The target is a bacterial SRPBCC family protein, or possibly one domain of it.

Target sequence: MTITVSEEINAPREHIWNIITDIDSWADTISGIVSIEVIDRPDTGLVGMKWREKRVLFGKEAVETMWISAAEPNSWYETTAENHGAVYSTRVSLDDSNHKVILTMSFSATPTTLISKIMSLMSFMFNGTLRKMLQNDLADIRKIAEIR

Starting antibody Fv, with heavy (HC) and light (LC) chains each numbered sequentially: VH: QVQLQQSDAELVKPGASVKISCKASGYTFTRYNMHWAKQKPEQGLEWIGYIIPSYGETKYNEKFKGKATLTADKSSSTAYMQLNSLTSEDSAVYFCKRRKFGHWGQGTTLTVSS VL: DIQMTQSPASLSVSVGETVTITCRASENINNRLAWYQQKQGKSPQLLVYAAKILADGVPSRFSGSGSGTQYSLKINSLQSEDFGSYYCQHDDPTALTFGGGTRLEIK

A model of the two together, with the target as the first chain:
Amino acid sequence: MTITVSEEINAPREHIWNIITDIDSWADTISGIVSIEVIDRPDTGLVGMKWREKRVLFGKEAVETMWISAAEPNSWYETTAENHGAVYSTRVSLDDSNHKVILTMSFSATPTTLISKIMSLMSFMFNGTLRKMLQNDLADIRKIAEIR
Amino acid sequence: QVQLQQSDAELVKPGASVKISCKASGYTFTRYNMHWAKQKPEQGLEWIGYIIPSYGETKYNEKFKGKATLTADKSSSTAYMQLNSLTSEDSAVYFCKRRKFGHWGQGTTLTVSS
Amino acid sequence: DIQMTQSPASLSVSVGETVTITCRASENINNRLAWYQQKQGKSPQLLVYAAKILADGVPSRFSGSGSGTQYSLKINSLQSEDFGSYYCQHDDPTALTFGGGTRLEIK
């Protein structure tokens, strides 16, 4: 299951990159994030950054532990979360198009147990809500990027 | 537990400046922007602006540009708001708060009186 | 800039009644709205965030609702401790915007 959303941002690529990788500002940049608790911070680069992220999902607070599993500076990074029986990945990427920058988020879930594979067949019922959440996250990032 | 402790009430003369402090504890100070709000007696709340403690970057409500100056000291986990050229219109209670939910300082009363 | 219009400005009611306070945003705010209660001389206290999530320790007689540009705080079976001022607040990454407030007075 994959959900992809994009936003065109009128700001320099490097500026957008700094915003989307600045974990210390995420809770204030992204309205959907209630709080961030950093667990591990790598000595260099992004890979290995690990945090707990609290959000409001489906009318309730939810907490996930996430980490950056791969990255290419100024281009993309990938976050991973594991929740009993599934691996969740989000690819966050920047592309140039017609003198503007396209920020794309691609969320995917890969079930790893039989129970989670059965539950993934039900996921289409929630895709609209998840897409809206991701779209709202991108809108927040665009606002910040275009005025800071 | 998150706590925002503000400095004591101030009584000052017109034309003076004042600096109000907001000391944060119970969380990582650099992870959250610090907002400030003004409340005149028996009136509503006005947003003044915020500071990003990690970078010292600020954003102001246009009404308060030139009136308020926001700073932060990471080593003491303290945010500051300086108010300049005080008039009686600046008499109010001033609050610091975090954006995310329910974390307000106790307020600092400023009285500008000749 | 987003404007928040809160009504009524004041309300005088009896204990046991049901009260509804409304807040209208000048554009869609995607449920990014909080409600606060403020007693005289105190800092505001969070009642509701994300339009409808009740904060910890807040009595269930309080509820938030709405979407888009229209939001409401409802107080069922009003208690004497509920008098005070109420504010809505839009929660945006670039600014905070407060409603004008509602003074709730007990008859």

All structures and effects described here are predictions from modelling, with no experimental test behind them.

Round 1 changes N to S at HC position 33, where the asparagine rests against target D28 and hydrogen bonds to it through the backbone. The mutation is expected to enhance affinity and enters the parent sequence. Serine keeps the backbone bond and adds a side-chain hydrogen bond to D28. A small hydroxyl probably suits this carboxylate better than the bulkier amide.

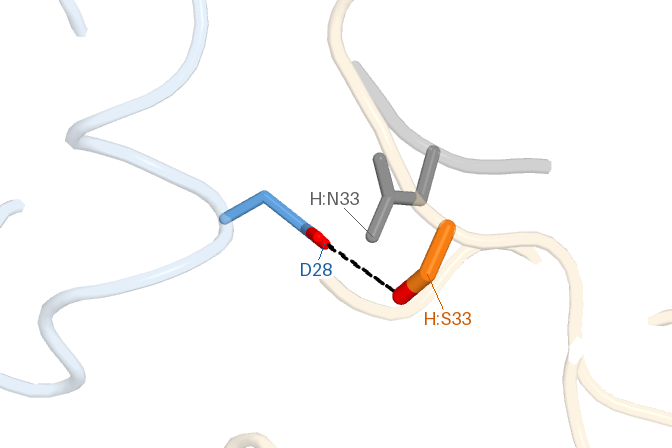
N to S at HC 33 beside target D28, with the old side chain gray, the new one orange and the target blue. Only one of the repeated predictions is pictured each time, with dashes for its possible hydrogen bonds; a bond that most other predictions lack is treated as absent in the text.

Round 2 combines Y to V at HC position 32, R to H at LC position 32 and T to S at LC position 94. The tyrosine touches target A27 and D28, the arginine meets target S31 and N136 and forms a salt bridge with D140, and the threonine contacts target K143 and I147. The set is predicted to be neutral and is not kept. The smaller replacements retain only D28, S31 and K143, respectively. New contacts made by HC T28 and HC R99 may offset the losses.

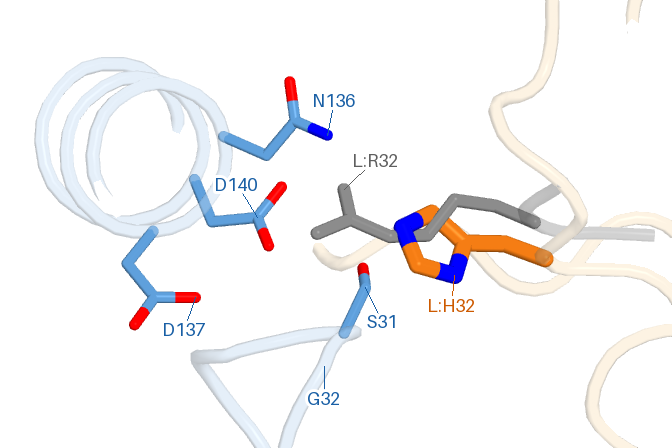
R to H at LC 32, near target S31, N136 and D140.

Round 3 tries Y to N at HC position 32, removing the ring that lies against target A27 and D28. This is predicted to be harmless, and the parent sequence stands. Asparagine still touches D28 and hydrogen bonds to the backbone of target D24, apparently an even trade for the A27 contact.

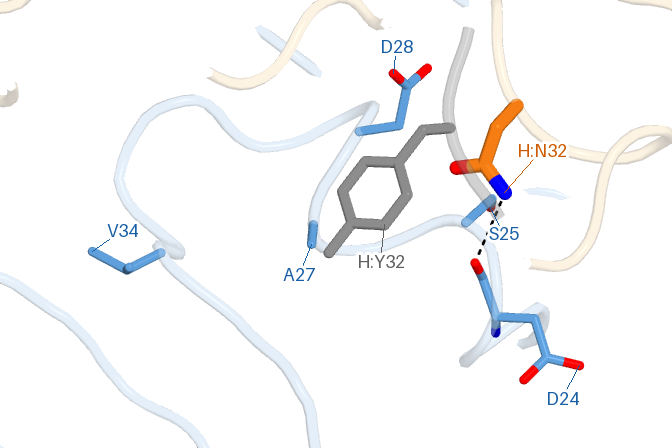
Y to N at HC 32, near target D24, A27 and D28.

In round 4, P to Y at LC position 93 replaces a proline seated against target D140 and I144. The change is computed to be unfavorable and is dropped. Tyrosine keeps I144 but shifts toward target D28 and T29, while HC R99 loses its hydrogen bond to target S31. The large ring may disturb its neighbors, or the loop may need proline's rigidity.

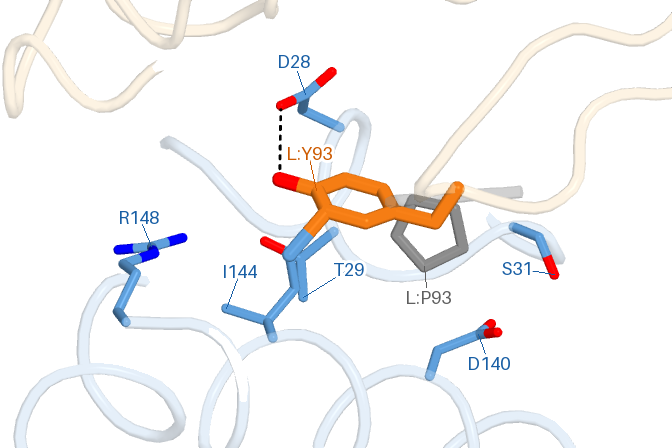
P to Y at LC 93, among target D28, T29, D140 and I144.

Round 5 makes three HC mutations: R to Q at position 31, Y to F at position 32 and F to W at position 101. The arginine touches target D24, the tyrosine A27 and D28, and the phenylalanine V34. Affinity is expected to stay about the same, so none is retained. Those contacts persist, glutamine bonds to the backbone of target I36, and HC R99 gains a salt bridge with target D28. The contacts do not explain why these additions bring no benefit.

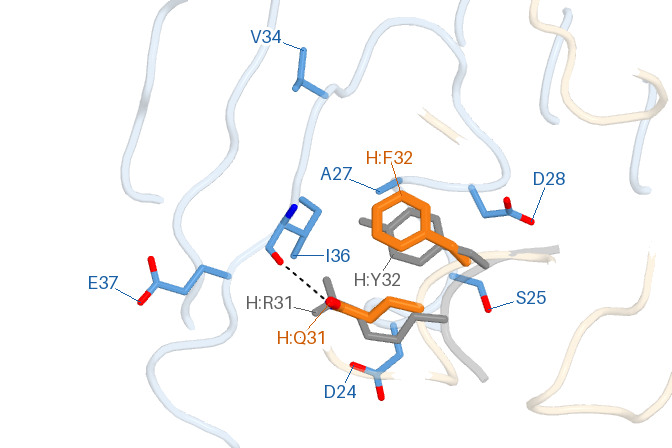
R to Q at HC 31 and Y to F at HC 32, near target D24, A27, D28 and I36.

Round 6 substitutes N to H at LC position 30, whose amide hydrogen bonds to target N136. The prediction is neutral, leaving the parent sequence unchanged. Histidine leans on N136 without the bond, which suggests that simple contact serves about as well here.

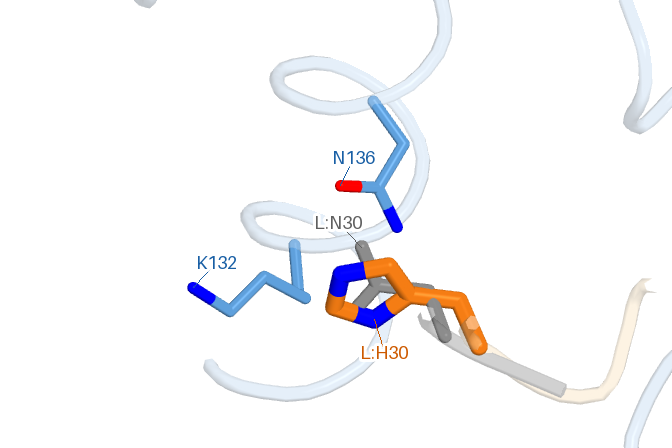
N to H at LC 30, near target K132 and N136.

Round 7 joins Y to N at HC position 32 with I to Q at LC position 53 and T to Y at LC position 94. On the target, the old tyrosine touches A27 and D28, the isoleucine V56 and G59, and the threonine K143 and I147. The combination is predicted to be strongly deleterious and is discarded. The new residues keep most of these partners, but HC R99 and HC K100 lose hydrogen bonds to target S31 and I30, and HC F101 leaves target V34. Since the HC mutation is tolerated alone, one or both LC mutations probably help to unseat HC CDR3.

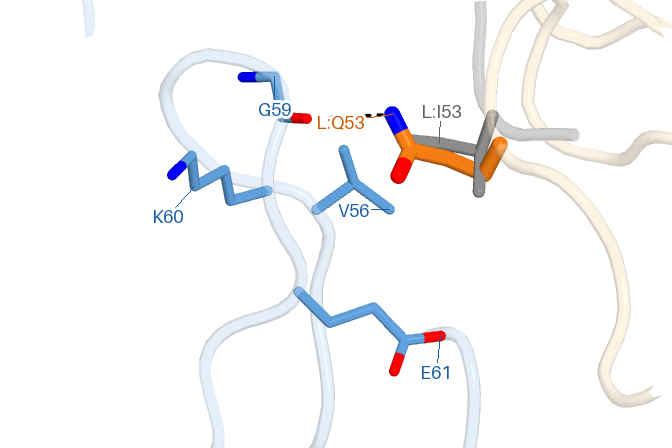
I to Q at LC 53, near target V56, G59, K60 and E61.

Round 8 tests S to T at HC position 33, where both backbone and hydroxyl bond to target D28. The swap is predicted to be harmless, and serine stays. Threonine makes the same bonds, so the hydroxyl seems to be what matters, with room for an extra methyl group.

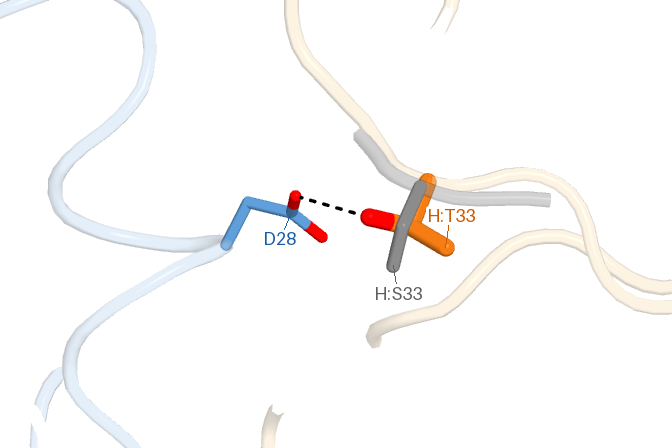
S to T at HC 33, beside target D28.

Round 9 introduces I to F at HC position 52, where isoleucine has no lasting contact with the target. Predicted to be beneficial, the mutation joins the parent sequence. The ring reaches target S25, D28 and R148, probably covering surface that the shorter side chain cannot hold steadily.

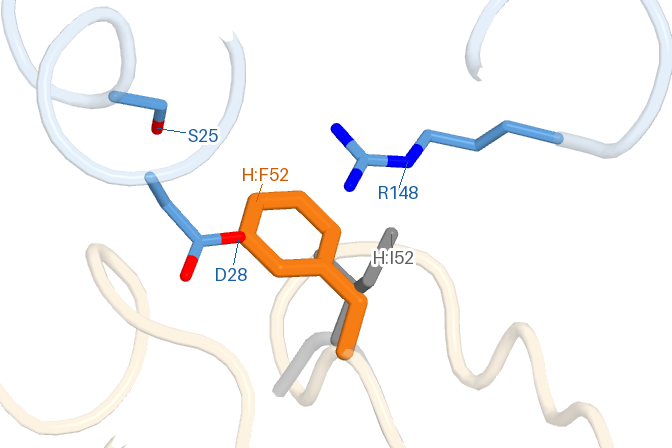
I to F at HC 52, near target S25, D28 and R148.

Round 10 brings together R to D at HC position 31, F to A at HC position 52 and R to Y at LC position 32. HC R31 forms a salt bridge with target D24 but sits near target R41, and HC F52 touches target S25, D28 and R148. LC R32 contacts target S31 and pairs with D140, close to the positive K143. The trio is expected to enhance affinity, and all three mutations are carried forward.

LC Y32 now lies across target S31, G32 and N136. HC A52 gives up the ring's contacts, and HC D31 touches target D24 despite their like charges. The tyrosine's fit and relief of repulsion between positive charges may outweigh these costs, but no single mutation can be credited.

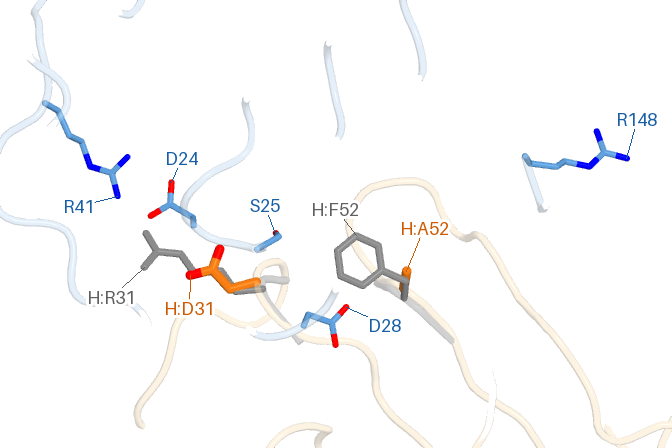
R to D at HC 31 and F to A at HC 52, near target D24, D28, R41 and R148.

Round 11 makes three LC mutations: Y to F at position 32, I to R at position 53 and P to Y at position 93. On the target, the tyrosine covers S31, G32 and N136, the isoleucine V56, K60 and E61, and the proline T29, D140 and I144. The result is computed to be highly unfavorable and is set aside. The antibody cannot be placed reliably, so no new contacts can be read. Replacing the proline plausibly contributes, given round 4.

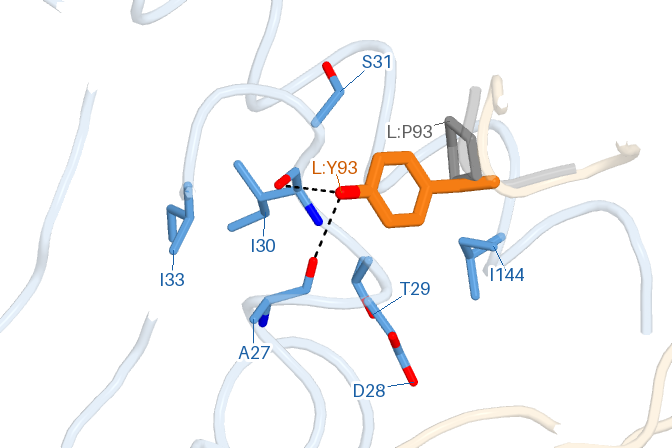
P to Y at LC 93, with target D28, T29, S31 and I144.

Round 12 changes D to Y at LC position 92, where aspartate forms a salt bridge with target K143 while lying near target D140. This is expected to reduce affinity, and aspartate remains. Tyrosine only grazes target S31, D140 and K143, so losing the salt bridge probably costs more than escaping D140's charge returns.

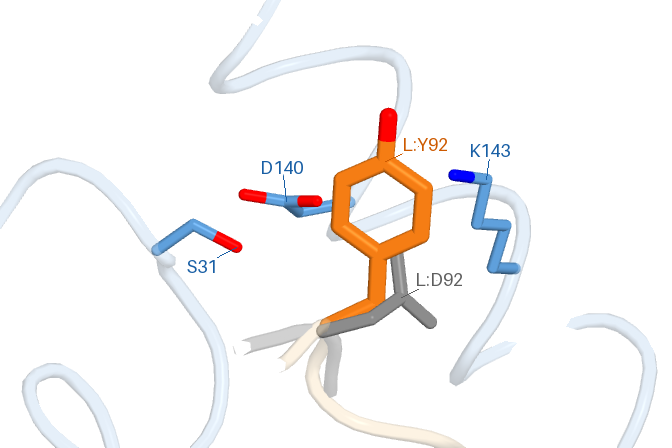
D to Y at LC 92, near target S31, D140 and K143.

In round 13, D to N at LC position 91 alters a residue that only brushes target S31. The mutation is predicted to be very harmful and is rejected. Asparagine makes equally little contact, yet HC F101 and LC Y49 lose target V34, and LC I53 loses target E61. Direct contacts do not explain this; the charge may help to organize the antibody's own loops.

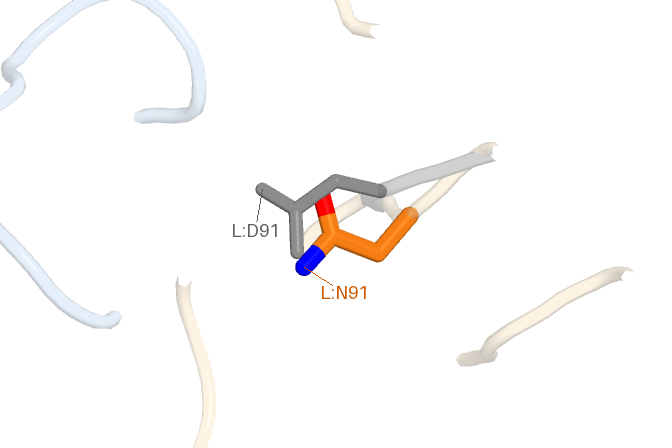
D to N at LC 91, with no target residue close enough to draw.

Round 14 tries D to H at HC position 31, where the aspartate touches the similarly charged target D24. A neutral effect is predicted, and the parent sequence holds. Histidine keeps the contact without the repulsion, suggesting that this position does not specifically need an acid.

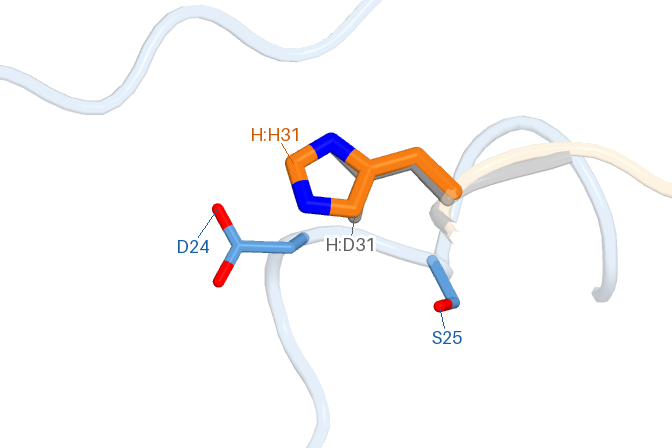
D to H at HC 31, near target D24 and S25.

The best design is the one from round 10, which is expected to enhance affinity greatly over the start. It carries R to D at HC position 31, N to S at HC position 33, I to A at HC position 52 and R to Y at LC position 32.

Final sequence: VH: QVQLQQSDAELVKPGASVKISCKASGYTFTDYSMHWAKQKPEQGLEWIGYIAPSYGETKYNEKFKGKATLTADKSSSTAYMQLNSLTSEDSAVYFCKRRKFGHWGQGTTLTVSS VL: DIQMTQSPASLSVSVGETVTITCRASENINNYLAWYQQKQGKSPQLLVYAAKILADGVPSRFSGSGSGTQYSLKINSLQSEDFGSYYCQHDDPTALTFGGGTRLEIK

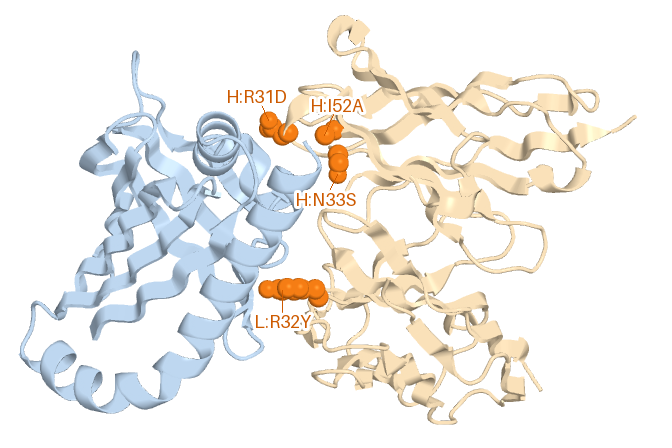
The whole final complex, with the target pale blue, the binder pale orange and side chains that differ from the start as orange spheres.

The predictions favor a binder centered on target residues A27 to V34. Target D28 suits a small hydroxyl side chain at HC 33, either serine or threonine. HC R99 and HC K100, never varied here, hydrogen bond to the backbone of this stretch, while an aromatic residue at HC 101 covers target V34. Tyrosine at LC 32 fits over target S31, G32 and N136, although its support comes from a combined change. Nearby, the models prefer aspartate at LC 92 for target K143, proline at LC 93 against target I144, and aspartate at LC 91 despite its slight contact.

HC 31, HC 32 and LC 30 appear tolerant. Phenylalanine at HC 52 is predicted to be helpful as a single mutation, though the best design does without it. The changes to avoid, on these predictions, are tyrosine at LC 92 or 93, neutralizing LC 91, and combinations that loosen HC CDR3 from the target. Replacing LC I53 or enlarging LC T94 also deserves caution, although neither is tested alone.